# Designing an antibody Fv against a DUF4160 domain-containing protein

The target, a DUF4160 domain-containing protein from Gammaproteobacteria: MPEICRFYGIIIRMYLIDNEHPPRHVHIKYGDYEAIMELMNLNIIDGCLPKKCRQLVREWAEAHQEELIEMRDSQTPQNCPFGVSYEISRF

The starting Fv, numbered sequentially along each chain: VH: QVQLVQSGAEVKKPGASVKVSCKASGYTSTNYYIHWVRQAPGQGLEWMGETPLEKPGETYNEKFKGKATMTRDTSTSTAYMELSSLRSEDTAVYYCTISDDSNYEFTYWGQGTLVTVSS VL: DIVMTQTPLSLSVTPGQPASISCRSSQSLVSIYGNTYLEWYLQKPGQSPKLLIYKLSNRFSGVPDRFSGSGSGTGFTLKISRVEAEDVGVYYCFQTFSISLTFGGGTKLEIK

Co-folded model of the target and the binder:
């Protein structure tokens, strides 16, 4: 399960394995919270996050939306031994 | 269209507790948060905390930890806030409001519930 | 907690005249991607609060364009270009930058 980004203790993964369901999405973890965000409209479609975490993830996803969609569309589950990592400046 | 309907006004004595309800309807997503906001008579707004409507996951303003307990009944789409050990300074209108994962926060508000604490 | 300080506490405005309300935060509300997590609410007499402005300067749907928000990382202004009678109420700034959300103390707008 490739981790593609991490900031403020928020962990974002993209499952590039063939068993992922539409729509195109990322998985988000913050402490004991877990959520799924779809990439077309950046809506949370499953799970929950503290409001602050949801806002920060949306901000990150808006900044990288095209890259995230391309990463999902350009990879096959068998051909991606690890995901692309986005470096985000620490605060 | 989203609607939030709160339970009716309450009059309580010091030391009692009260449970205010907030029933949500007309929403199309399960990603909503219910927030509680209080307003003492003649005073400003004060955020008390939030809970996901469909799951546990409460976040409290530190000021209200131990005073407020937020819960839910997912089968009726109802959020609850219980205030314990009531004191006269807990007299206020208590609003529920809802947020989602869009760019704006409190778009729909309940009508408010007046809780009066008097001896 | 982020402290939000509003000035003035109240103002009286002749209909048709402009109004300006200030808000300051105790720390920056700007994220690393440049979003400013500042909102404005209006509570009309006897009503629940209503959202006017989100993310510093974006008007919520149905809010007249005579309302505008602006500011920096810690100083914010709500302007009403021409005050109307229905604008009476208490205006609140609100930060959503931190996990613990805070309102300003409010600014009461009255009509002369």
């Amino acid at each position: 399960m490739p981790e593609i980004c991490r900031f403020y203790g928020i962990i974002i993964r993209m499952y590039l394995i063939d068993n992922e369901h539409p729509p195109r999405h990322v998985h988000i973890k913050y402490g004991d919270y877990e959520a799924i965000m779809e990439l077309m409209n950046l809506n949370i479609i499953d799970g929950c996050l503290p409001k602050k975490c949801r806002q920060l993830v949306r901000e990150w996803a808006e900044a990288h939306q095209e890259e995230l969609i391309e990463m999902r569309d350009s990879q096959t589950p068998q051909n991606c031994p690890f995901g692309v990592s986005y470096e985000i400046s620490r605060f | 269209q989203v609607q939030l309907v709160q339970s009716g006004a309450e009059v309580k004595k010091p030391g009692a507790s009260v449970k205010v309800s907030c029933k949500a309807s007309g929403y199309t997503s399960t990603n909503y948060y219910i927030h509680w906001v209080r307003q003492a008579p003649g005073q400003g707004l004060e955020w008390m905390g939030e809970t996901p409507l469909e799951k546990p996951g409460e976040t409290y303003n530190e000021k209200f930890k131990g005073k407020a307990t937020m819960t839910r009944d997912t089968s009726t789409s109802t959020a609850y806030m219980e205030l314990s050990s009531l004191r006269s300074e807990d007299t206020a209108v208590y609003y529920c409001t809802i947020s989602d994962d869009s760019n704006y926060e409190f778009t729909y508000w309940g009508q408010g519930t007046l809780v009066t604490v008097s001896s | 907690d982020i402290v939000m300080t509003q000035t003035p506490l109240s103002l009286s405005v002749t209909p048709g005249q402009p109004a300006s309300i200030s808000c300051r935060s105790s720390q920056s509300l700007v994220s690393i991607y440049g979003n400013t997590y500042l909102e404005w609410y209006l509570q009309k007499p006897g009503q629940s609060p209503k959202l006017l402005i989100y993310k510093l300067s974006n008007r919520f749907s149905g809010v007249p364009d005579r309302f505008s928000g602006s500011g920096s990382g810690t100083g914010f202004t709500l302007k009403i270009s021409r005050v109307e009678a229905e604008d009476v109420g208490v205006y609140y700034c609100f930060q959503t930058f931190s996990i613990s959300l805070t309102f300003g103390g409010g600014t009461k707008l009255e009509i002369k």

All structures and binding changes here are predicted by a computational model that scores interfaces, and none is measured.

## Phenylalanine in place of light Tyr33

The starting design has no reliable placement on the target, so Tyr33, in light CDR1, has no known partners. What happens when it loses its hydroxyl?

The candidate ranks far higher and becomes the template. Phe33 nestles against target Phe7, Leu56, Glu59 and Trp60. This largely hydrophobic patch probably welcomes a plain ring, whereas a hydroxyl would be costly to bury.

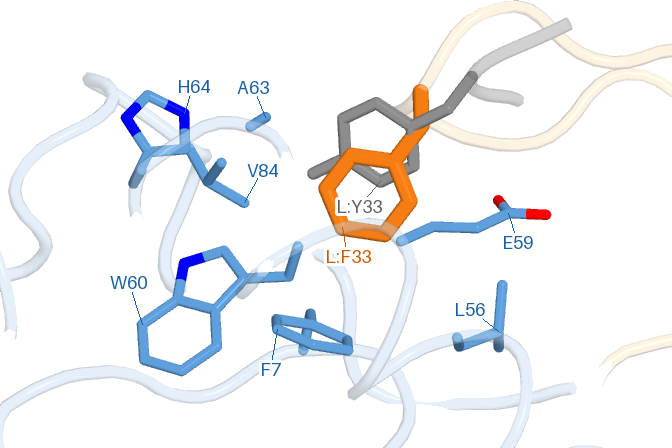
Phenylalanine in place of light Tyr33, with the old side chain gray, the new one orange, and target residues including Phe7, Leu56, Glu59 and Trp60 blue. Only one of the repeated predictions is pictured each time, with dashes for its possible hydrogen bonds; the text goes by what most predictions agree on, which may be fewer bonds.

## Isoleucine in place of heavy Tyr33, alanine in place of light Tyr37

Heavy Tyr33, in CDR1, hydrogen-bonds to the target's Leu49 backbone and touches its Lys51. Light Tyr37, also in CDR1, lies against target Lys52 and Gln55 and hydrogen-bonds to Glu59. Can aliphatic side chains stand in for both?

The pair comes out far behind in the prediction and is dropped. No dependable complex emerges, and either mutation could be responsible.

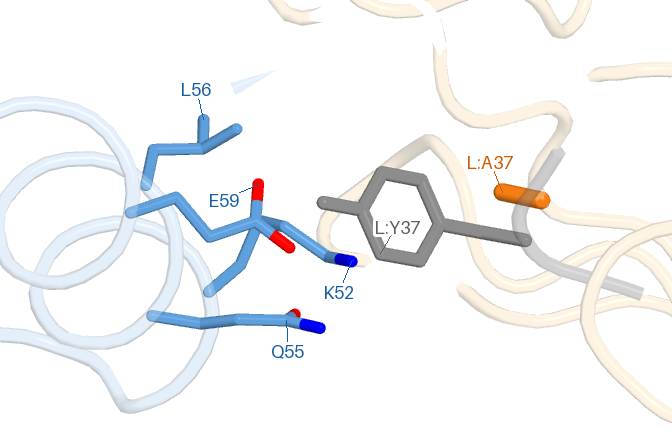
Alanine in place of light Tyr37, with target Lys52, Gln55, Leu56 and Glu59.

## Isoleucine in place of light Tyr37

What if only light Tyr37 changes, offering isoleucine to the target helix that bears Lys52, Gln55 and Glu59?

This candidate is far inferior by the score, and the template stays. The model cannot place it with confidence. A short, branched side chain probably cannot cover the helix as a flat ring does.

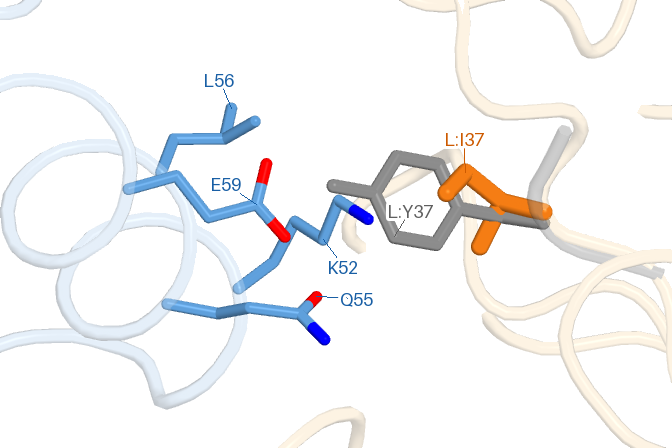
Isoleucine in place of light Tyr37, laid onto the earlier design's pose, with target Lys52, Gln55, Leu56 and Glu59.

## Proline in place of light Ser31

Ser31, in light CDR1, only grazes target Tyr8, Leu56 and Glu59. How does the loop take to a rigid proline?

The ranking is about level, so serine remains. Pro31 just brushes target Tyr8. Neighboring light Ile32 gains target Leu56 but loses Phe7, Ile88 and its backbone hydrogen bond to Tyr8. The loop appears to tolerate some rearrangement.

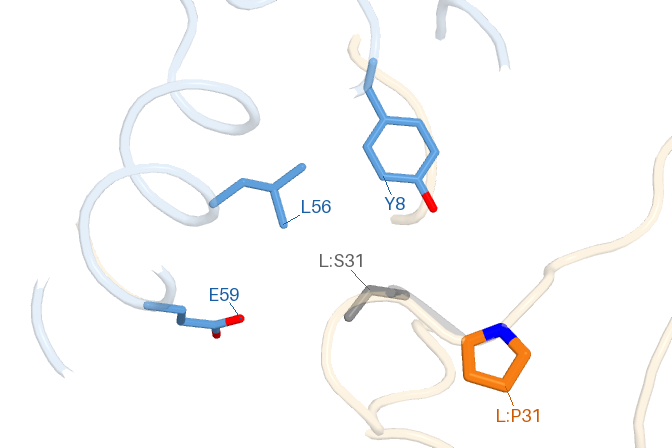
Proline in place of light Ser31, with target Tyr8, Leu56 and Glu59.

## Isoleucine in place of heavy Tyr104, methionine in place of light Phe97

Tyr104, in heavy CDR3, rests on target Lys51, Lys52 and Gln55 and hydrogen-bonds to the Lys52 backbone. Phe97, in light CDR3, meets target Tyr8. Are these rings needed?

The candidate comes out roughly even and is not adopted. Ile104 keeps target Gln55 and bonds to Lys51 through its backbone, while Met97 still reaches Tyr8. Heavy CDR3 loses other backbone bonds, but heavy Glu50 gains a salt bridge to target Arg54. Gains and losses may cancel.

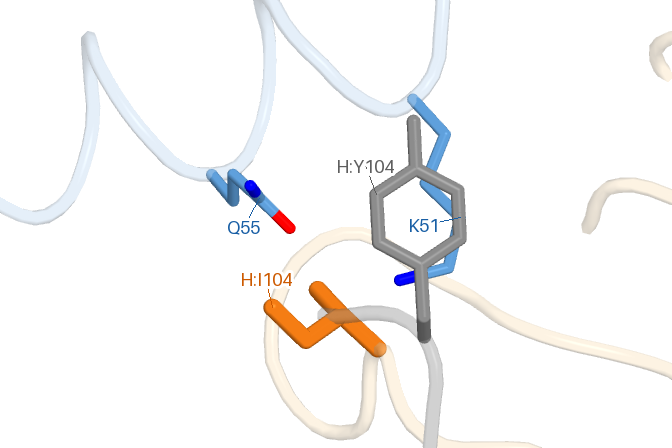
Isoleucine in place of heavy Tyr104, with target Lys51 and Gln55 and the old binder laid onto the new pose.

## Phenylalanine in place of light Ile32

Ile32, in light CDR1, touches target Phe7, Tyr8 and Ile88, and its backbone hydrogen-bonds to Tyr8. Would a ring suit these aromatic neighbors?

Phenylalanine ranks lower, and the template keeps isoleucine. Phe32 retains target Phe7 and Tyr8, trades Ile88 for Tyr86 and loses the hydrogen bond. The ring may be too bulky to sit comfortably.

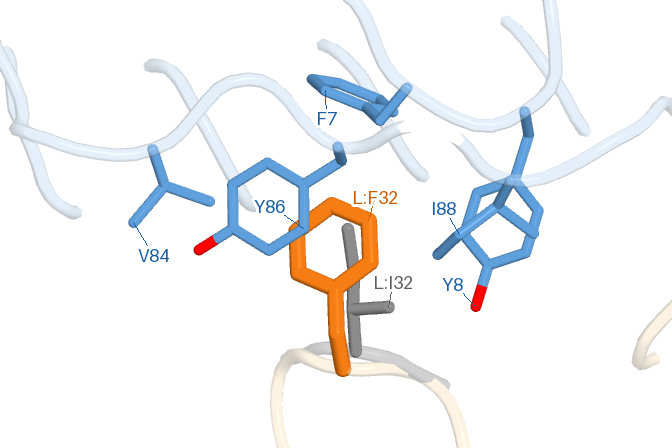
Phenylalanine in place of light Ile32, with target Phe7, Tyr8, Tyr86 and Ile88.

## Histidine in place of heavy Tyr33

Can a smaller, polar ring take over heavy Tyr33's hydrogen bond to the target's Leu49 backbone and its contact with Lys51?

By the score, histidine is far inferior, so tyrosine stays. His33 makes only glancing contact with target Leu49 and Arg54, and heavy CDR3 loses backbone bonds to Lys51 and Gln55. Histidine is probably too short to make the tyrosine's hydrogen bond.

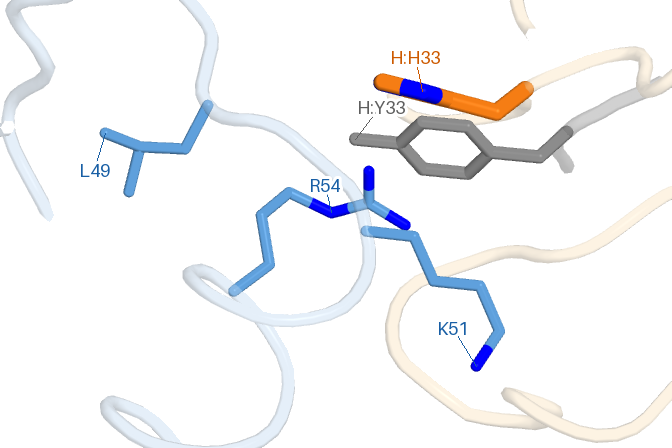
Histidine in place of heavy Tyr33, with target Leu49, Lys51 and Arg54.

## Glutamine in place of light Asn35, tryptophan in place of light Tyr37

Both of these light CDR1 residues hydrogen-bond to target Glu59, and Tyr37 also covers Lys52 and Gln55. What do larger side chains do here?

The prediction barely moves, and the template is unchanged. Gln35 only skims target Glu59, while Trp37 lies against Gln55. Neither hydrogen bond survives, which suggests that the ring at light 37 matters more than its hydroxyl.

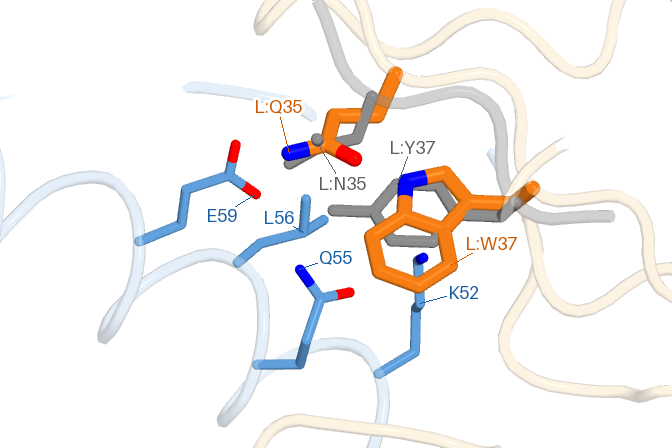
Tryptophan in place of light Tyr37 and glutamine in place of light Asn35, with target Lys52, Gln55, Leu56 and Glu59.

## Serine in place of heavy Asn103

Asn103, in heavy CDR3, hydrogen-bonds to target Lys51 through its backbone. Does its side chain matter?

Serine comes out behind and is set aside. Ser103 has no lasting contact, and the Fv shifts. Heavy Tyr33 and Glu50 lose interactions with target Lys51, while new ones form with Arg54 and Arg58. Asparagine may help shape the loop in this template.

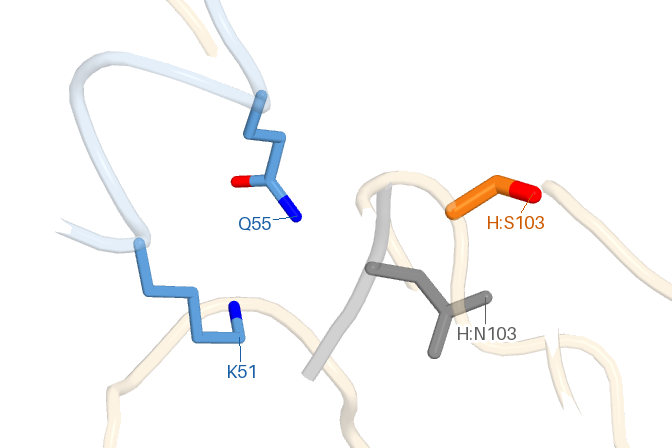
Serine in place of heavy Asn103, with target Lys51 and Gln55.

## Valine in place of light Phe97

Phe97 leans on target Tyr8 from light CDR3. Will a compact hydrophobic residue serve?

The candidate ranks lower and is not kept. Val97 loses target Tyr8 and only brushes Lys52, and the heavy chain's contacts reshuffle. Methionine kept Tyr8 in a candidate that held level, so length probably counts for more than aromaticity.

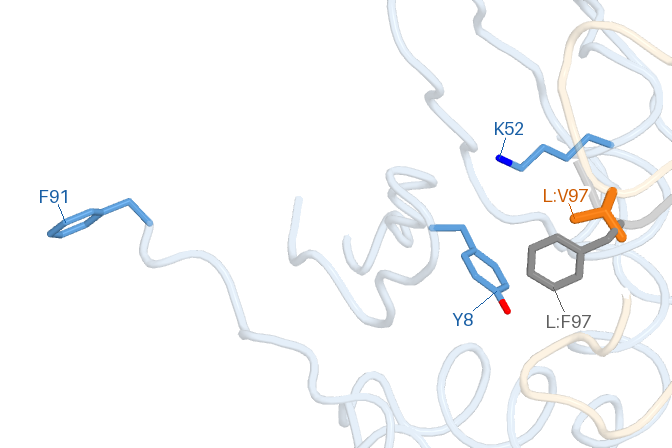
Valine in place of light Phe97, with target Tyr8, Lys52 and Phe91.

## Threonine in place of heavy Pro56, histidine in place of light Phe33

Pro56, in heavy CDR2, lightly touches target Cys48, while light Phe33 sits against Phe7, Leu56, Glu59 and Trp60. How do more polar residues fare?

Together they fall far behind in the prediction, leaving the template as it was. Thr56 makes no persistent contact, and His33 keeps target Glu59 and Trp60 but loses Phe7 and Leu56. A polar ring in that hydrophobic patch is the likelier cause, though neither mutation is tested alone.

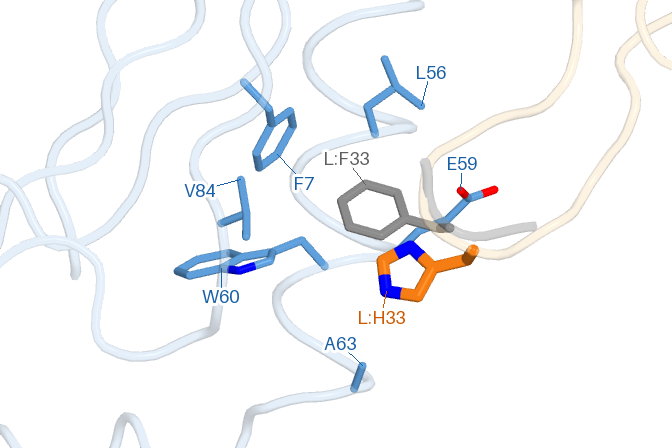
Histidine in place of light Phe33, with target Phe7, Leu56, Glu59 and Trp60.

## Leucine in place of light Tyr37

Can leucine, which branches farther from the backbone than isoleucine, replace light Tyr37 against target Lys52, Gln55 and Glu59?

It ranks far lower and is discarded. The Fv again has no trustworthy placement. Only the candidate with tryptophan has tolerated a change here, so hydrophobicity without a broad ring seems insufficient.

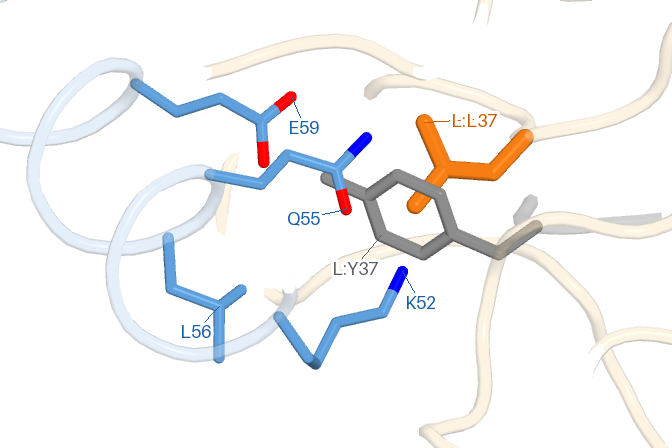
Leucine in place of light Tyr37, with target Lys52, Gln55, Leu56 and Glu59.

## Tryptophan in place of light Ile32

What does the largest side chain do where light Ile32 meets target Phe7, Tyr8 and Ile88?

The result is far inferior by the score, and isoleucine stays. Trp32 keeps target Phe7, Tyr8 and the backbone hydrogen bond, and exchanges Ile88 for Phe82 and Tyr86. These contacts do not explain the drop, although the trend from phenylalanine to tryptophan suggests a size limit.

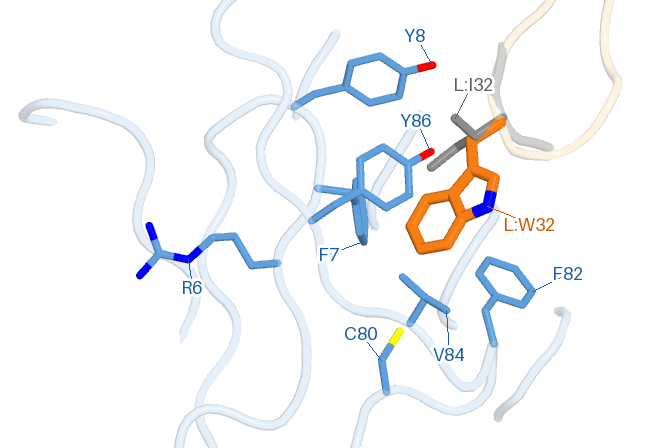
Tryptophan in place of light Ile32, with target Phe7, Tyr8, Phe82 and Tyr86.

## Arginine in place of heavy Tyr104, glycine in place of light Ser98

Heavy Tyr104 lies along target Lys51, Lys52 and Gln55, and Ser98, in light CDR3, touches target Phe91. What follows from adding charge at one site and flexibility at the other?

This pair comes out far behind and is dropped. No reliable complex is predicted. The target's lysines may repel arginine, or glycine may loosen its loop, and the two effects cannot be separated.

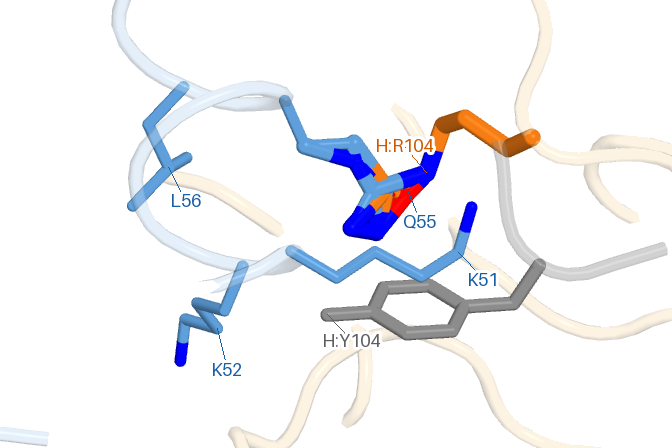
Arginine in place of heavy Tyr104, with target Lys51, Lys52, Gln55 and Leu56.

## Methionine in place of light Ile32, leucine in place of light Tyr37

Ile32 meets target Phe7, Tyr8 and Ile88, and Tyr37 meets Lys52, Gln55 and Glu59. Does a flexible methionine change how leucine fares?

The candidate ranks far lower, so the template stands. Its placement is uncertain, as it is with leucine alone, and we learn little about methionine except that it offers no rescue.

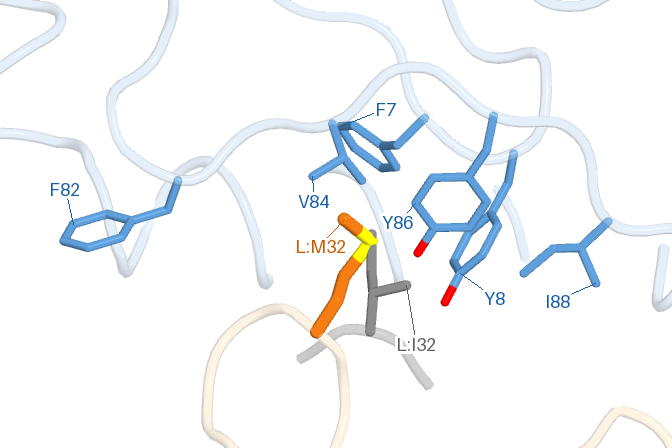
Methionine in place of light Ile32, with target Phe7, Tyr8 and Ile88.

## Methionine in place of heavy Ile34, proline in place of heavy Tyr104

Ile34, in heavy CDR1, has no steady partner on the target, whereas Tyr104 contacts its Lys51, Lys52 and Gln55. What happens when both change?

The candidate is superior by the score, and both mutations enter the template. Met34 also stays off the target, and Pro104 hydrogen-bonds to Lys51 through its backbone. Heavy Asp100, Ser102 and Asn103 lose backbone bonds, while heavy Asn31, Tyr33 and Thr59 gain target Arg54, Pro50 and Tyr33, respectively. Proline may stiffen CDR3 and methionine may adjust the packing beneath CDR1, but neither can be credited alone.

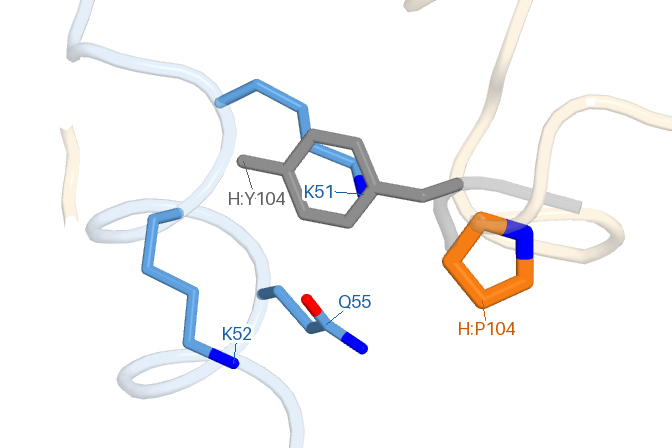
Proline in place of heavy Tyr104, with target Lys51, Lys52 and Gln55.

## Aspartate in place of heavy Ser99

Ser99, in heavy CDR3, makes only faint contact with target Lys51. What does a negative charge do here?

Aspartate comes out ahead in the prediction and joins the template. Asp99 forms salt bridges with target Lys51 and Arg54, and heavy Glu50 now pairs with Arg54 too. Heavy CDR1 resettles toward target Ile44 and Cys48. Matching the helix's positive charge probably explains the gain.

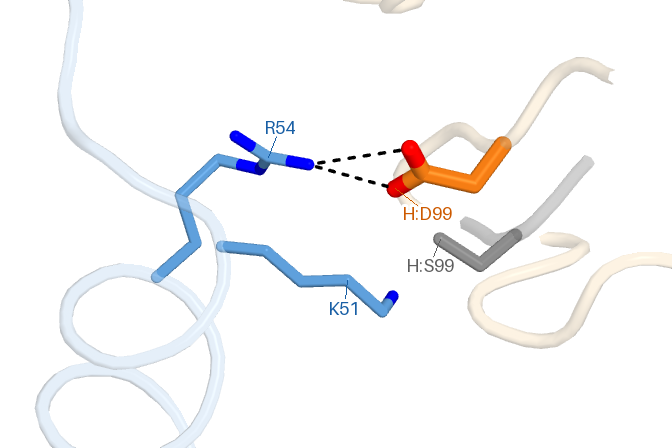
Aspartate in place of heavy Ser99, with target Lys51 and Arg54.

## Alanine in place of heavy Glu50

Glu50, in heavy CDR2, lies against target Lys51, hydrogen-bonds to its backbone and forms a salt bridge with Arg54. With heavy Asp99 present, is this acid dispensable?

Alanine ranks lower, so glutamate is retained. Ala50 has no stable contact, and heavy Lys55 loses its hydrogen bond to the target's Gly47 backbone. The two acids appear to complement each other.

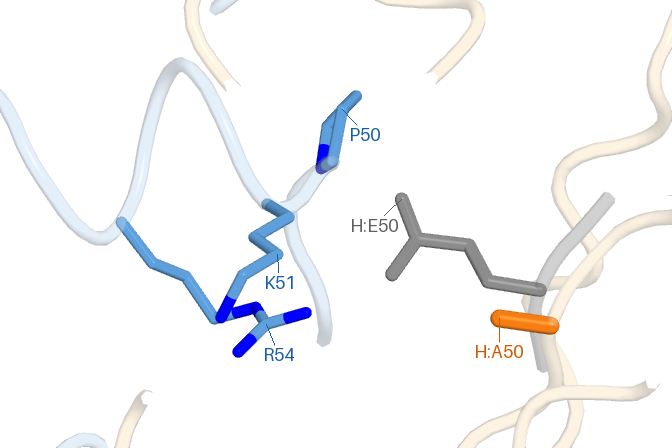
Alanine in place of heavy Glu50, with target Pro50, Lys51 and Arg54.

## What the predictions favor

The best design carries light Phe33 with heavy Met34, Asp99 and Pro104. It ranks far higher than the start and has a confidently predicted interface.

Its sequence: VH: QVQLVQSGAEVKKPGASVKVSCKASGYTSTNYYMHWVRQAPGQGLEWMGETPLEKPGETYNEKFKGKATMTRDTSTSTAYMELSSLRSEDTAVYYCTIDDDSNPEFTYWGQGTLVTVSS VL: DIVMTQTPLSLSVTPGQPASISCRSSQSLVSIFGNTYLEWYLQKPGQSPKLLIYKLSNRFSGVPDRFSGSGSGTGFTLKISRVEAEDVGVYYCFQTFSISLTFGGGTKLEIK

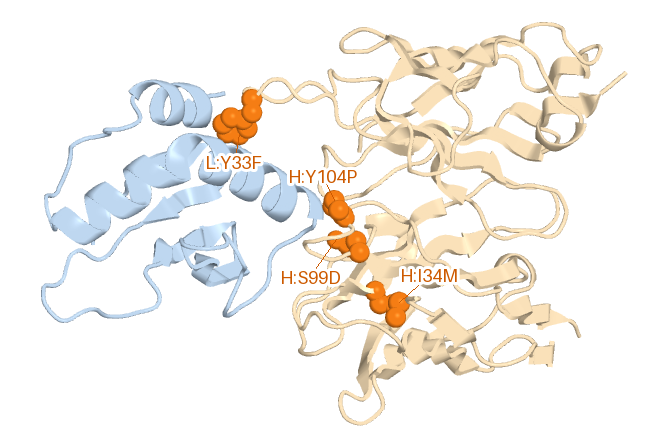
The whole final complex, with the target pale blue, the binder pale orange and the side chains that differ from the start as orange spheres.

The predictions favor a binder that serves two kinds of surface. The hydrophobic patch around target Phe7, Leu56 and Trp60 wants a nonpolar ring at light 33. Beside it, target Tyr8 suits a compact isoleucine at light 32 and a long hydrophobic residue at light 97. The basic pair, target Lys51 and Arg54, wants acids at heavy 50 and 99.

Tyrosine is favored at heavy 33, where it reaches the target's Leu49 backbone, and an aromatic ring at light 37, against target Gln55. Heavy 104 needs no aromatic ring, and proline there does well alongside heavy Met34.

The predictions discourage polar rings at light 33, bulky rings at light 32, aliphatic residues at light 37, and shorter side chains at light 97 or heavy 33, 50 and 103. Positive charge facing the target's lysines is also suspect, though it is never tested alone.